The target was the small ribosomal subunit protein mS41 from Mortierellaceae.

Target sequence: MNTTTVRCLARIPTGARSLHGGVSMKPVPAPRGSIQDPATFLTKIGRNSVQLADKFKSWDHLFTATTAEMKTEMALSIKQRRWILNWREKYRQGVDLYDIPLKPPKKKTK

Starting nanobody (VHH) sequence, numbered sequentially along the chain: QVQLQESGGGLVQAGGSLRLSCAASGSISNIDGMGWYRQAPGKQREFVAISADGQNVPAGSVKGRFTISRDNAKNTVYLQMNSLEPEDTAVYYCNVHDGYNNYWGQGTQVTVSA

Here is the predicted structure of the unmutated complex.
């Protein structure tokens, strides 16, 4: 049974790096389900990322803001940038945020 | 199963204040966040403020004028709107997240006259 069909020919032609320093060239995914805006996205990825909700101007900006912009203009720490960059890429790849364990189970070990 | 009851909208002159309330009831056992969004005619719904993860975060466009607060015992979120401007005119929607589901209120009209 050949159920592992690879769709290898449908790709975005991305051979040019036209601009650097202001805008990400990766696709902006459509919002899915209950994740319709940066505030909800940042809530679901945890680590107090929702405190950054006012720094992202739009859904498009959440996915186009560059690492440089996050560092300098938005003053995000390296941990904040890595976390947001990681999860926005996972979201582009189709990962849903609804099942992320945002808080580990508490253990009372004293 | 979840019901959202919004109140506090209305007509106000520019420079005035309004306080919106939204109470969640029904089968909500674990609310992640509560917030406010608004939609003006011909525009997309936009974020106004959220109370989540122990933080109250207004949108940049309303920071300093709008304050969100939350009473977890009553599952109620409030939006205090001060220094209202005509561009704040919109239908304001309550939004409640319980980790897996997203619930919206019916909306309450806020109209700010010059």
């Amino acid at each position: 049974m050949n159920t592992t069909t690879v769709r290898c020919l449908a790709r975005i032609p991305t051979g040019a790096r036209s601009l650097h320093g202001g805008v990400s060239m990766k696709p902006v995914p459509a919002p899915r389900g209950s994740i319709q805006d940066p505030a909800t996205f940042l809530t679901k990825i945890g680590r107090n990322s929702v405190q950054l909700a006012d720094k992202f101007k739009s859904w498009d900006h959440l996915f186009t803001a560059t690492t440089a912009e996050m560092k300098t203009e938005m003053a995000l720490s390296i941990k904040q940038r890595r976390w947001i960059l990681n999860w926005r890429e996972k979201y582009r790849q189709g990962v849903d945020l609804y099942d992320i364990p945002l808080k580990p189970p508490k253990k009372k070990t004293k | 199963q979840v019901q959202l009851q919004e109140s506090g909208g209305g007509l106000v002159q520019a420079g005035g204040s309004l306080r919106l309330s939204c109470a969640a009831s029904g089968s909500i056992s674990n609310i992640d966040g509560m917030g406010w969004y608004r939609q003006a005619p011909g525009k997309q719904r936009e974020f106004v403020a959220i109370s989540a993860d122990g933080q109250n975060v207004p949108a940049g466009s309303v920071k300093g004028r709008f304050t969100i607060s939350r009473d977890n015992a009553k599952n109620t979120v409030y939006l205090q709107m001060n220094s209202l401007e005509p561009e704040d005119t919109a239908v304001y929607y309550c939004n409640v997240h319980d980790g897996y589901n997203n619930y919206w209120g019916q909306g309450t009209q806020v109209t700010v006259s010059a």

All structures and substitution effects described here were inferred from computational predictions, and none was measured.

## Variant 1: position 102

The CDR3 substitution N102->D strongly underperformed the starting design in silico. N102 had rested against target S34 and hydrogen-bonded to its backbone, whereas the variant could not be placed reliably. Aspartate has a similar shape but is charged and lacks the amide donor, which may have cost that bond.

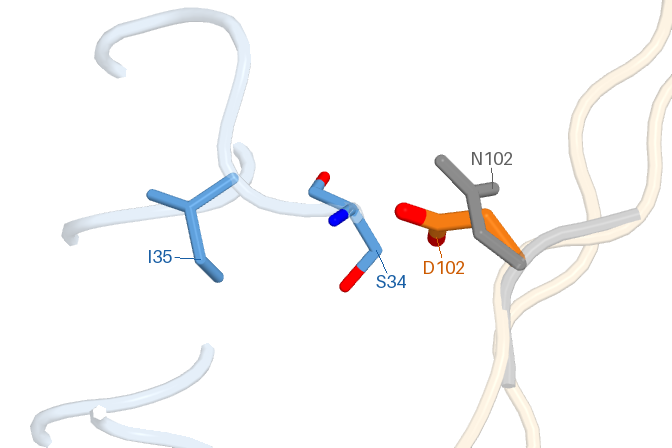
N102->D overlaid on the parent's pose near target S34 and I35, with the old side chain gray, the new one orange and target residues blue. In every panel, a dashed line is a polar contact in that particular model; the description keeps to bonds found in a majority of the models.

## Variant 2: position 100

For Y100->F in CDR3, the predicted effect was negative. Y100 had lain against target Y98, and the variant's binding mode was uncertain. Only a hydroxyl was removed, but no hydrogen bond had been assigned to it, so the contacts did not explain the loss.

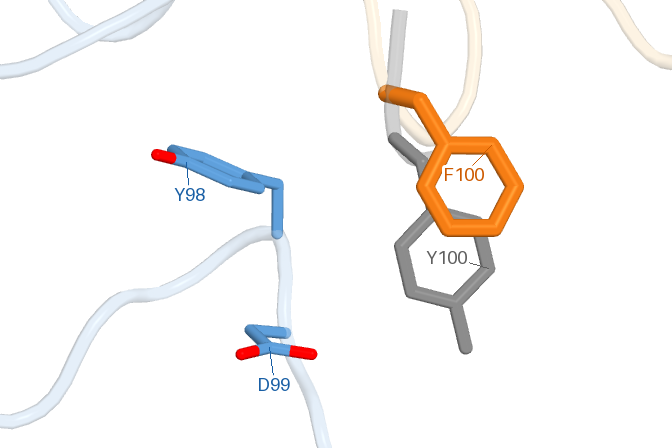
Y100->F beside target Y98 and D99.

## Variant 3: positions 99 and 100

Combining G99->Y with Y100->F greatly reduced predicted binding. The parent's G99 backbone had hydrogen-bonded to target K44, and Y100 had contacted target Y98. The variant had no dependable placement. Because the loss exceeded that of Y100->F alone, the ring at position 99 probably added a penalty.

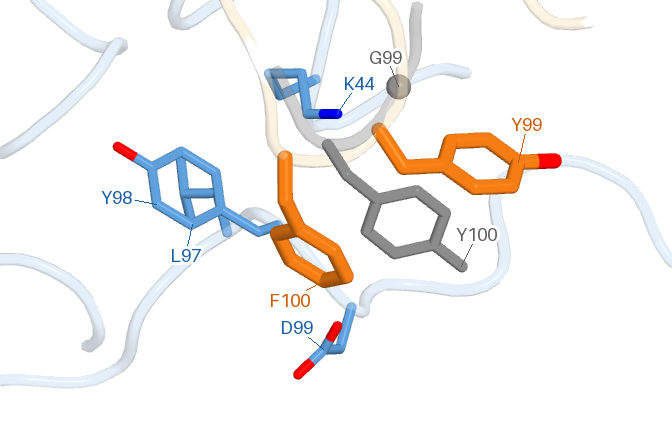
G99->Y and Y100->F overlaid on the parent's pose, with target K44, L97, Y98 and D99.

## Variant 4: positions 52 and 59

The CDR2 pair A52->R and A59->I had a strongly negative predicted effect. A52 had only grazed target T43 and V50, and A59 target D54. Either larger side chain might have crowded the interface, but the modelled complex was too uncertain to tell.

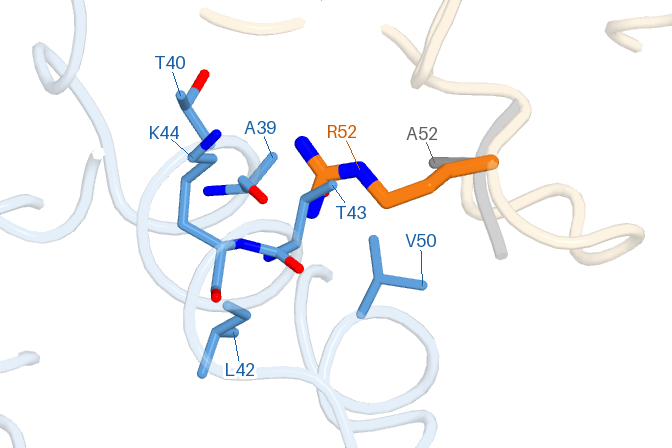
A52->R overlaid on the parent's pose, with target A39, T40, L42, T43, K44 and V50.

## Variant 5: positions 53 and 57

With D53->N and V57->I in CDR2, predicted binding fell sharply. D53 had hydrogen-bonded to the backbone of target N48, while V57 had lightly touched target V50, Q51, A53 and D54. Both substitutions were conservative, yet no reliable complex emerged, and their effects could not be separated.

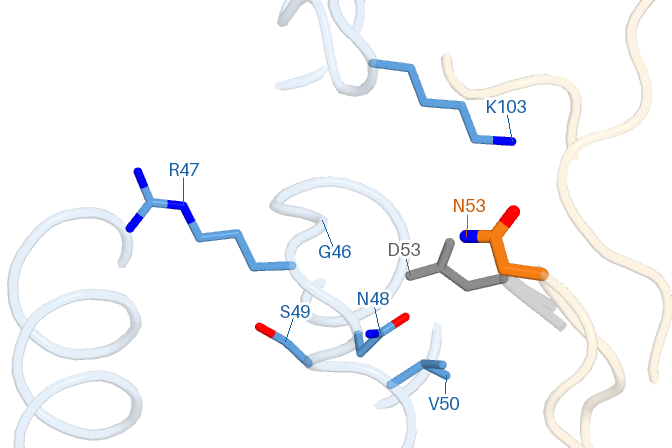
D53->N overlaid on the parent's pose, with target G46, R47, N48, S49, V50 and K103.

## Variant 6: positions 57 and 59

The variant carrying V57->Q and A59->P underperformed by a wide margin in silico. The original residues had made only marginal contact, V57 with target V50, Q51, A53 and D54, and A59 with target D54. Docking became uncertain, perhaps because glutamine added polarity or proline constrained the backbone.

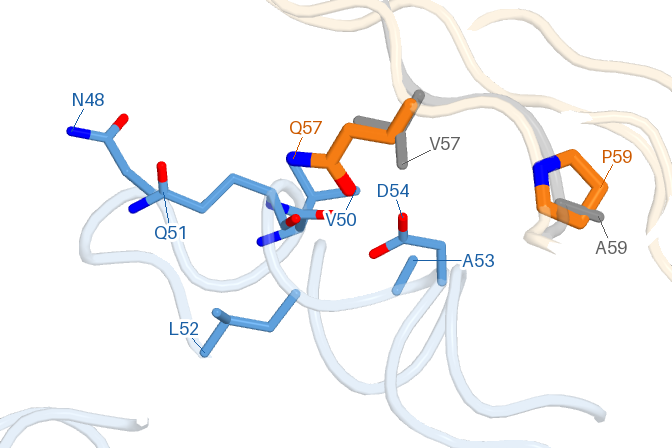
V57->Q and A59->P overlaid on the parent's pose, with target N48, V50, Q51, L52, A53 and D54.

## Variant 7: positions 55 and 99

Q55->L in CDR2 together with G99->R in CDR3 improved predicted binding, and this variant became the parent. L55 kept glutamine's contacts with target V50 and Q51 and added N48, plausibly because leucine suited the nonpolar surface around V50. R99 retained the backbone hydrogen bond to target K44, and binder D98 gained another to the same residue. Neither substitution was tested alone.

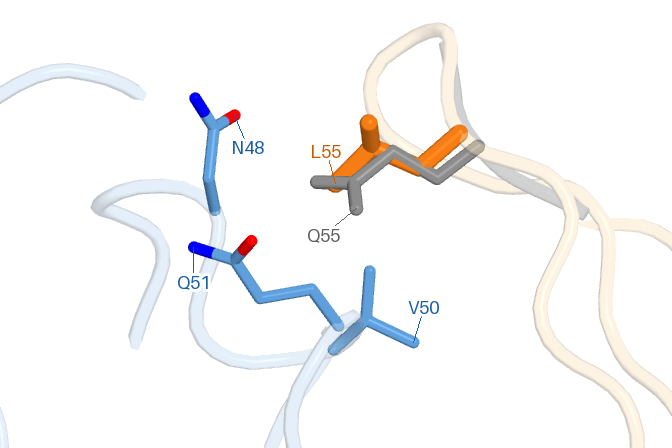
Q55->L with target N48, V50 and Q51.

## Variant 8: positions 53 and 57

The predicted effect of D53->Q with V57->N was negative. In the new parent, D53 had sat against target V50 and V57 against target Q51. The variant could not be positioned with confidence, so the longer side chain at 53 and the more polar one at 57 both remained possible causes.

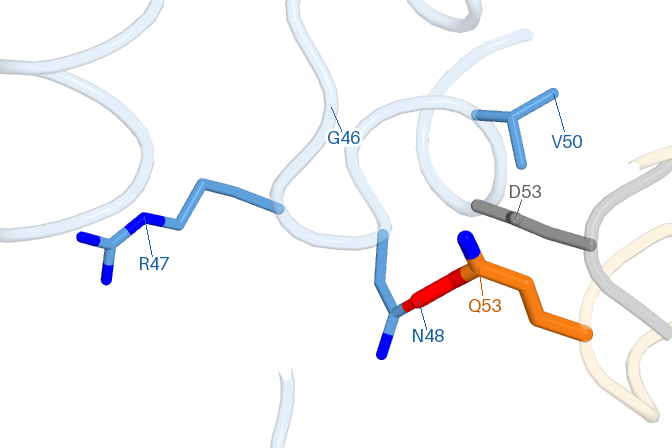
D53->Q with target G46, R47, N48 and V50.

## Variant 9: positions 58 and 98

P58->R in CDR2 and D98->W in CDR3 together reduced predicted binding markedly. P58 had just brushed target D54, and the D98 backbone had bonded to target K44. No trustworthy arrangement was obtained. Removing a proline or introducing a bulky indole may have altered loop shape.

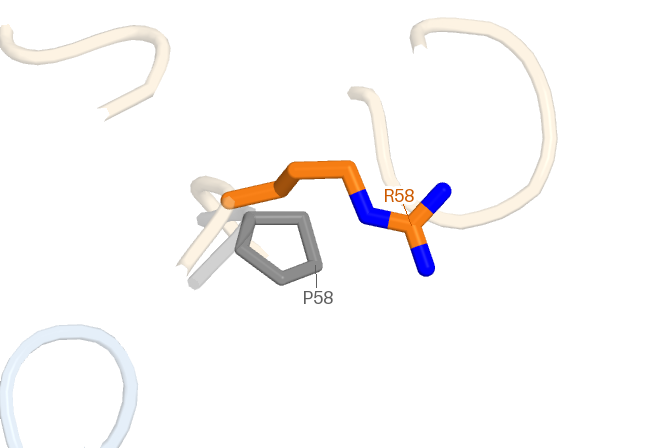
P58->R, with no target residue close enough to be drawn.

## Variant 10: position 57

V57->M underperformed the parent in silico. Methionine contacted target Q51 just as valine had, so the contacts offered no explanation. A compact, branched side chain may have fitted better than a long, flexible one.

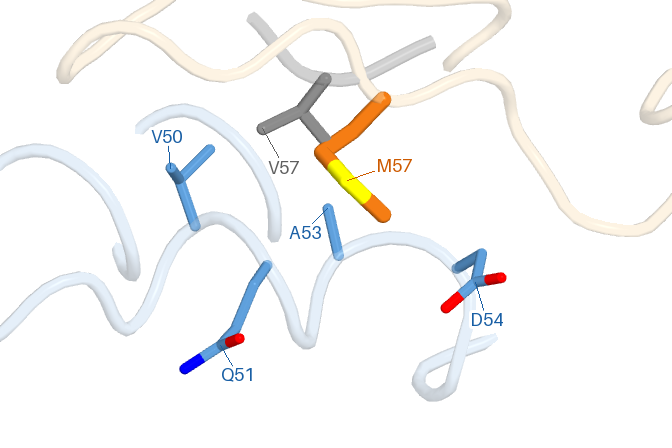
V57->M with target V50, Q51, A53 and D54.

## Variant 11: positions 50 and 100

Predicted binding was much reduced by I50->W in CDR2 combined with Y100->H. I50 had nestled against target A39 and V50, and Y100 against target Y98, but the variant's placement was unresolved. Tryptophan may have been too large for the site, or histidine a poor stand-in for tyrosine.

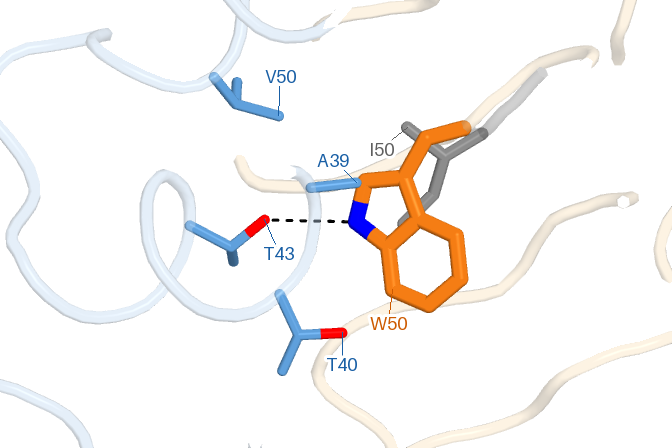
I50->W with target A39, T40, T43 and V50.

## Variant 12: positions 59 and 99

A59->I with R99->S had a large negative predicted effect. A59 had been at the fringe of target D54, and R99 had bonded to target K44 through its backbone. The variant yielded no credible complex. Variant 4 had shared A59->I, casting suspicion on that substitution without isolating it.

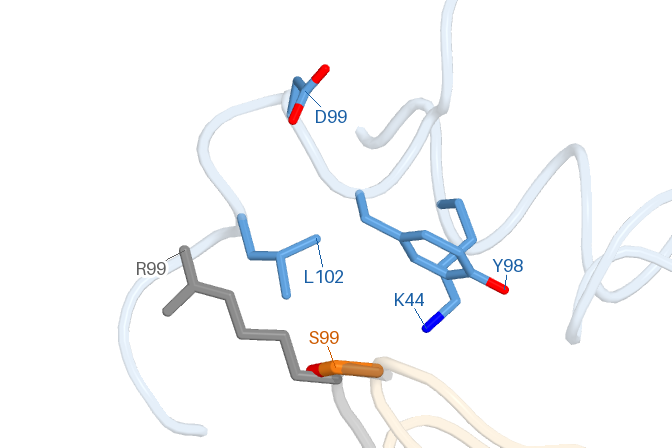
R99->S with target K44, Y98, D99 and L102.

## Variant 13: position 97

The CDR3 substitution H97->F far outperformed the parent in silico and was carried forward. Histidine had contacted only target T43, whereas phenylalanine spanned T40, T43 and K44. The more hydrophobic ring probably suited the threonine methyl groups and the aliphatic part of the lysine on this helix. Binder D98 and R99 also gained backbone hydrogen bonds to target S34, and R99 met target Y98, although A52 lost contact with target V50.

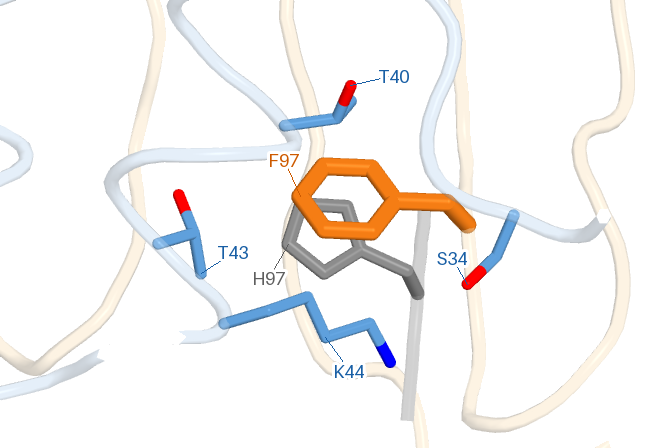
H97->F with target S34, T40, T43 and K44.

## Variant 14: positions 50 and 101

For I50->M with N101->G in CDR3, the predicted effect was positive, and both entered the parent. M50 kept target V50 but lost A39, while G101, like asparagine, only skimmed target S34. Binder D32 gained a hydrogen bond and close contact with target Y98, and framework F47 reached target D54. Binder Y37 lost its packing against target D37, and the backbone bonds from D98 and R99 to target K44 disappeared. The benefit may have come from this resettling, but could not be assigned to either substitution.

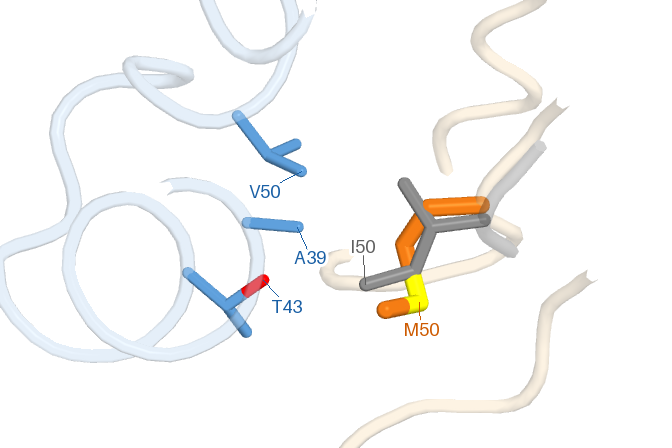
I50->M with target A39, T43 and V50.

## Variant 15: positions 101 and 102

G101->I and N102->Y greatly reduced predicted binding. I101 remained peripheral to target S34. Y102 kept asparagine's contacts with target S34 and Q36, added D37 and T40, and hydrogen-bonded to D37, but lost the bond to the S34 backbone. That loss, or reduced flexibility at 101, may have outweighed the extra contacts.

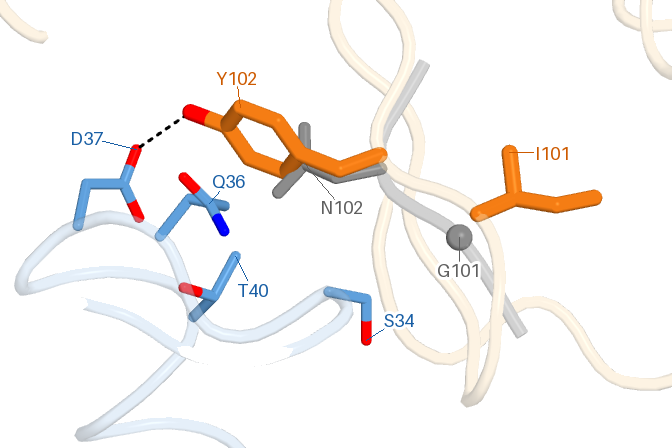
N102->Y and G101->I with target S34, Q36, D37 and T40.

## Variant 16: positions 32 and 53

D32->Y in CDR1 with D53->M underperformed severely in silico. D32 had formed a salt bridge with target K44 and a hydrogen bond with target Y98, whereas Y32 merely leaned on K44. Position 53 made only slight contacts before and after. The binder shifted, separating F47, A52 and L55 from target D54, T43 and V50, respectively. Loss of the charge pair was a plausible cause, though it was not isolated.

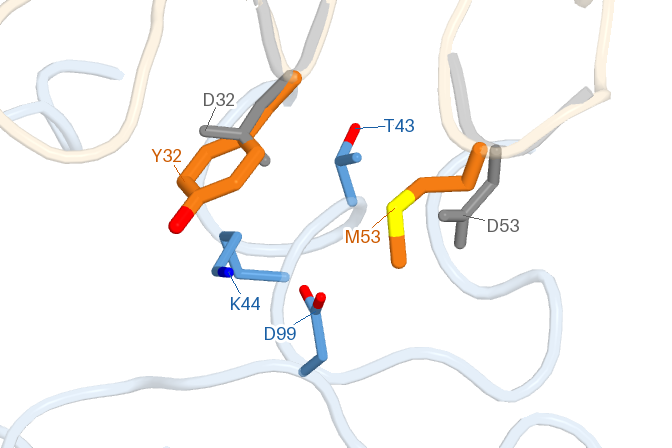
D32->Y and D53->M with target T43, K44 and D99, the old binder overlaid on the new pose.

## Variant 17: positions 55 and 59

The predicted effect of L55->D with A59->R was negative. D55 retained target N48 but lost V50 and Q51, consistent with a short, charged side chain suiting that patch poorly. R59 made firmer contact with target D54 than alanine had, and binder Y37 regained its packing against target D37. However, binder F47, A52 and F97 lost contact with target D54, T43 and K44, respectively.

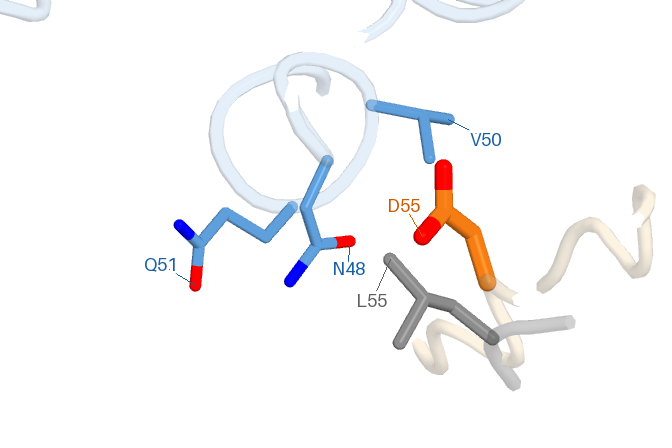
L55->D with target N48, V50 and Q51.

## Final design and target preferences

The best design was variant 14, carrying I50->M, Q55->L, H97->F, G99->R and N101->G. It far outperformed the starting design in silico, and its interface was predicted with confidence.

Final sequence: QVQLQESGGGLVQAGGSLRLSCAASGSISNIDGMGWYRQAPGKQREFVAMSADGLNVPAGSVKGRFTISRDNAKNTVYLQMNSLEPEDTAVYYCNVFDRYGNYWGQGTQVTVSA

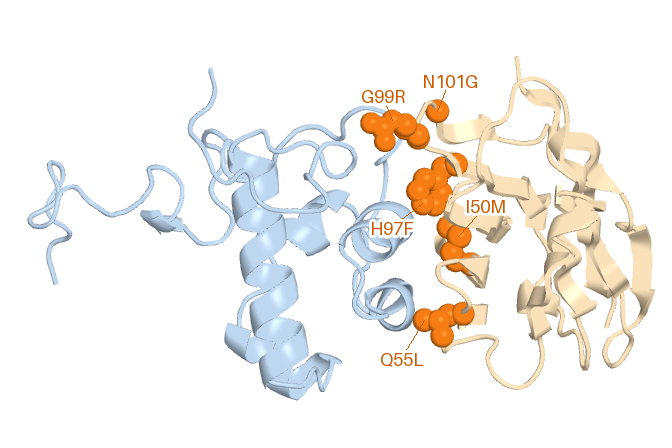
The final complex, with the target pale blue, the binder pale orange and side chains that differ from the start as orange spheres.

The predictions favored a nonpolar aromatic ring at binder position 97, against target T40, T43 and K44, which was the only gain traced to a single substitution. They also favored aliphatic side chains around target V50 and Q51, supplied by M50, L55 and V57, with framework F47 covering target A39, A53 and D54.

Polar contacts completed the modelled interface. Binder D32 paired with target K44 and bonded to target Y98, R99 formed a salt bridge with target D99, and Y37 bonded to target D37. The N102 amide engaged the backbone of target S34, and the D98 backbone bonded to target S34 and Y98. The predictions also favored retaining tyrosine at 100 and glycine at 101, the latter on evidence from paired substitutions.

Individually, aspartate at 102, phenylalanine at 100 and methionine at 57 were disfavored. Paired substitutions argued more tentatively against bulky residues at 50, 52, 59 and 98, a negative charge at 55, and replacing D32 or D53.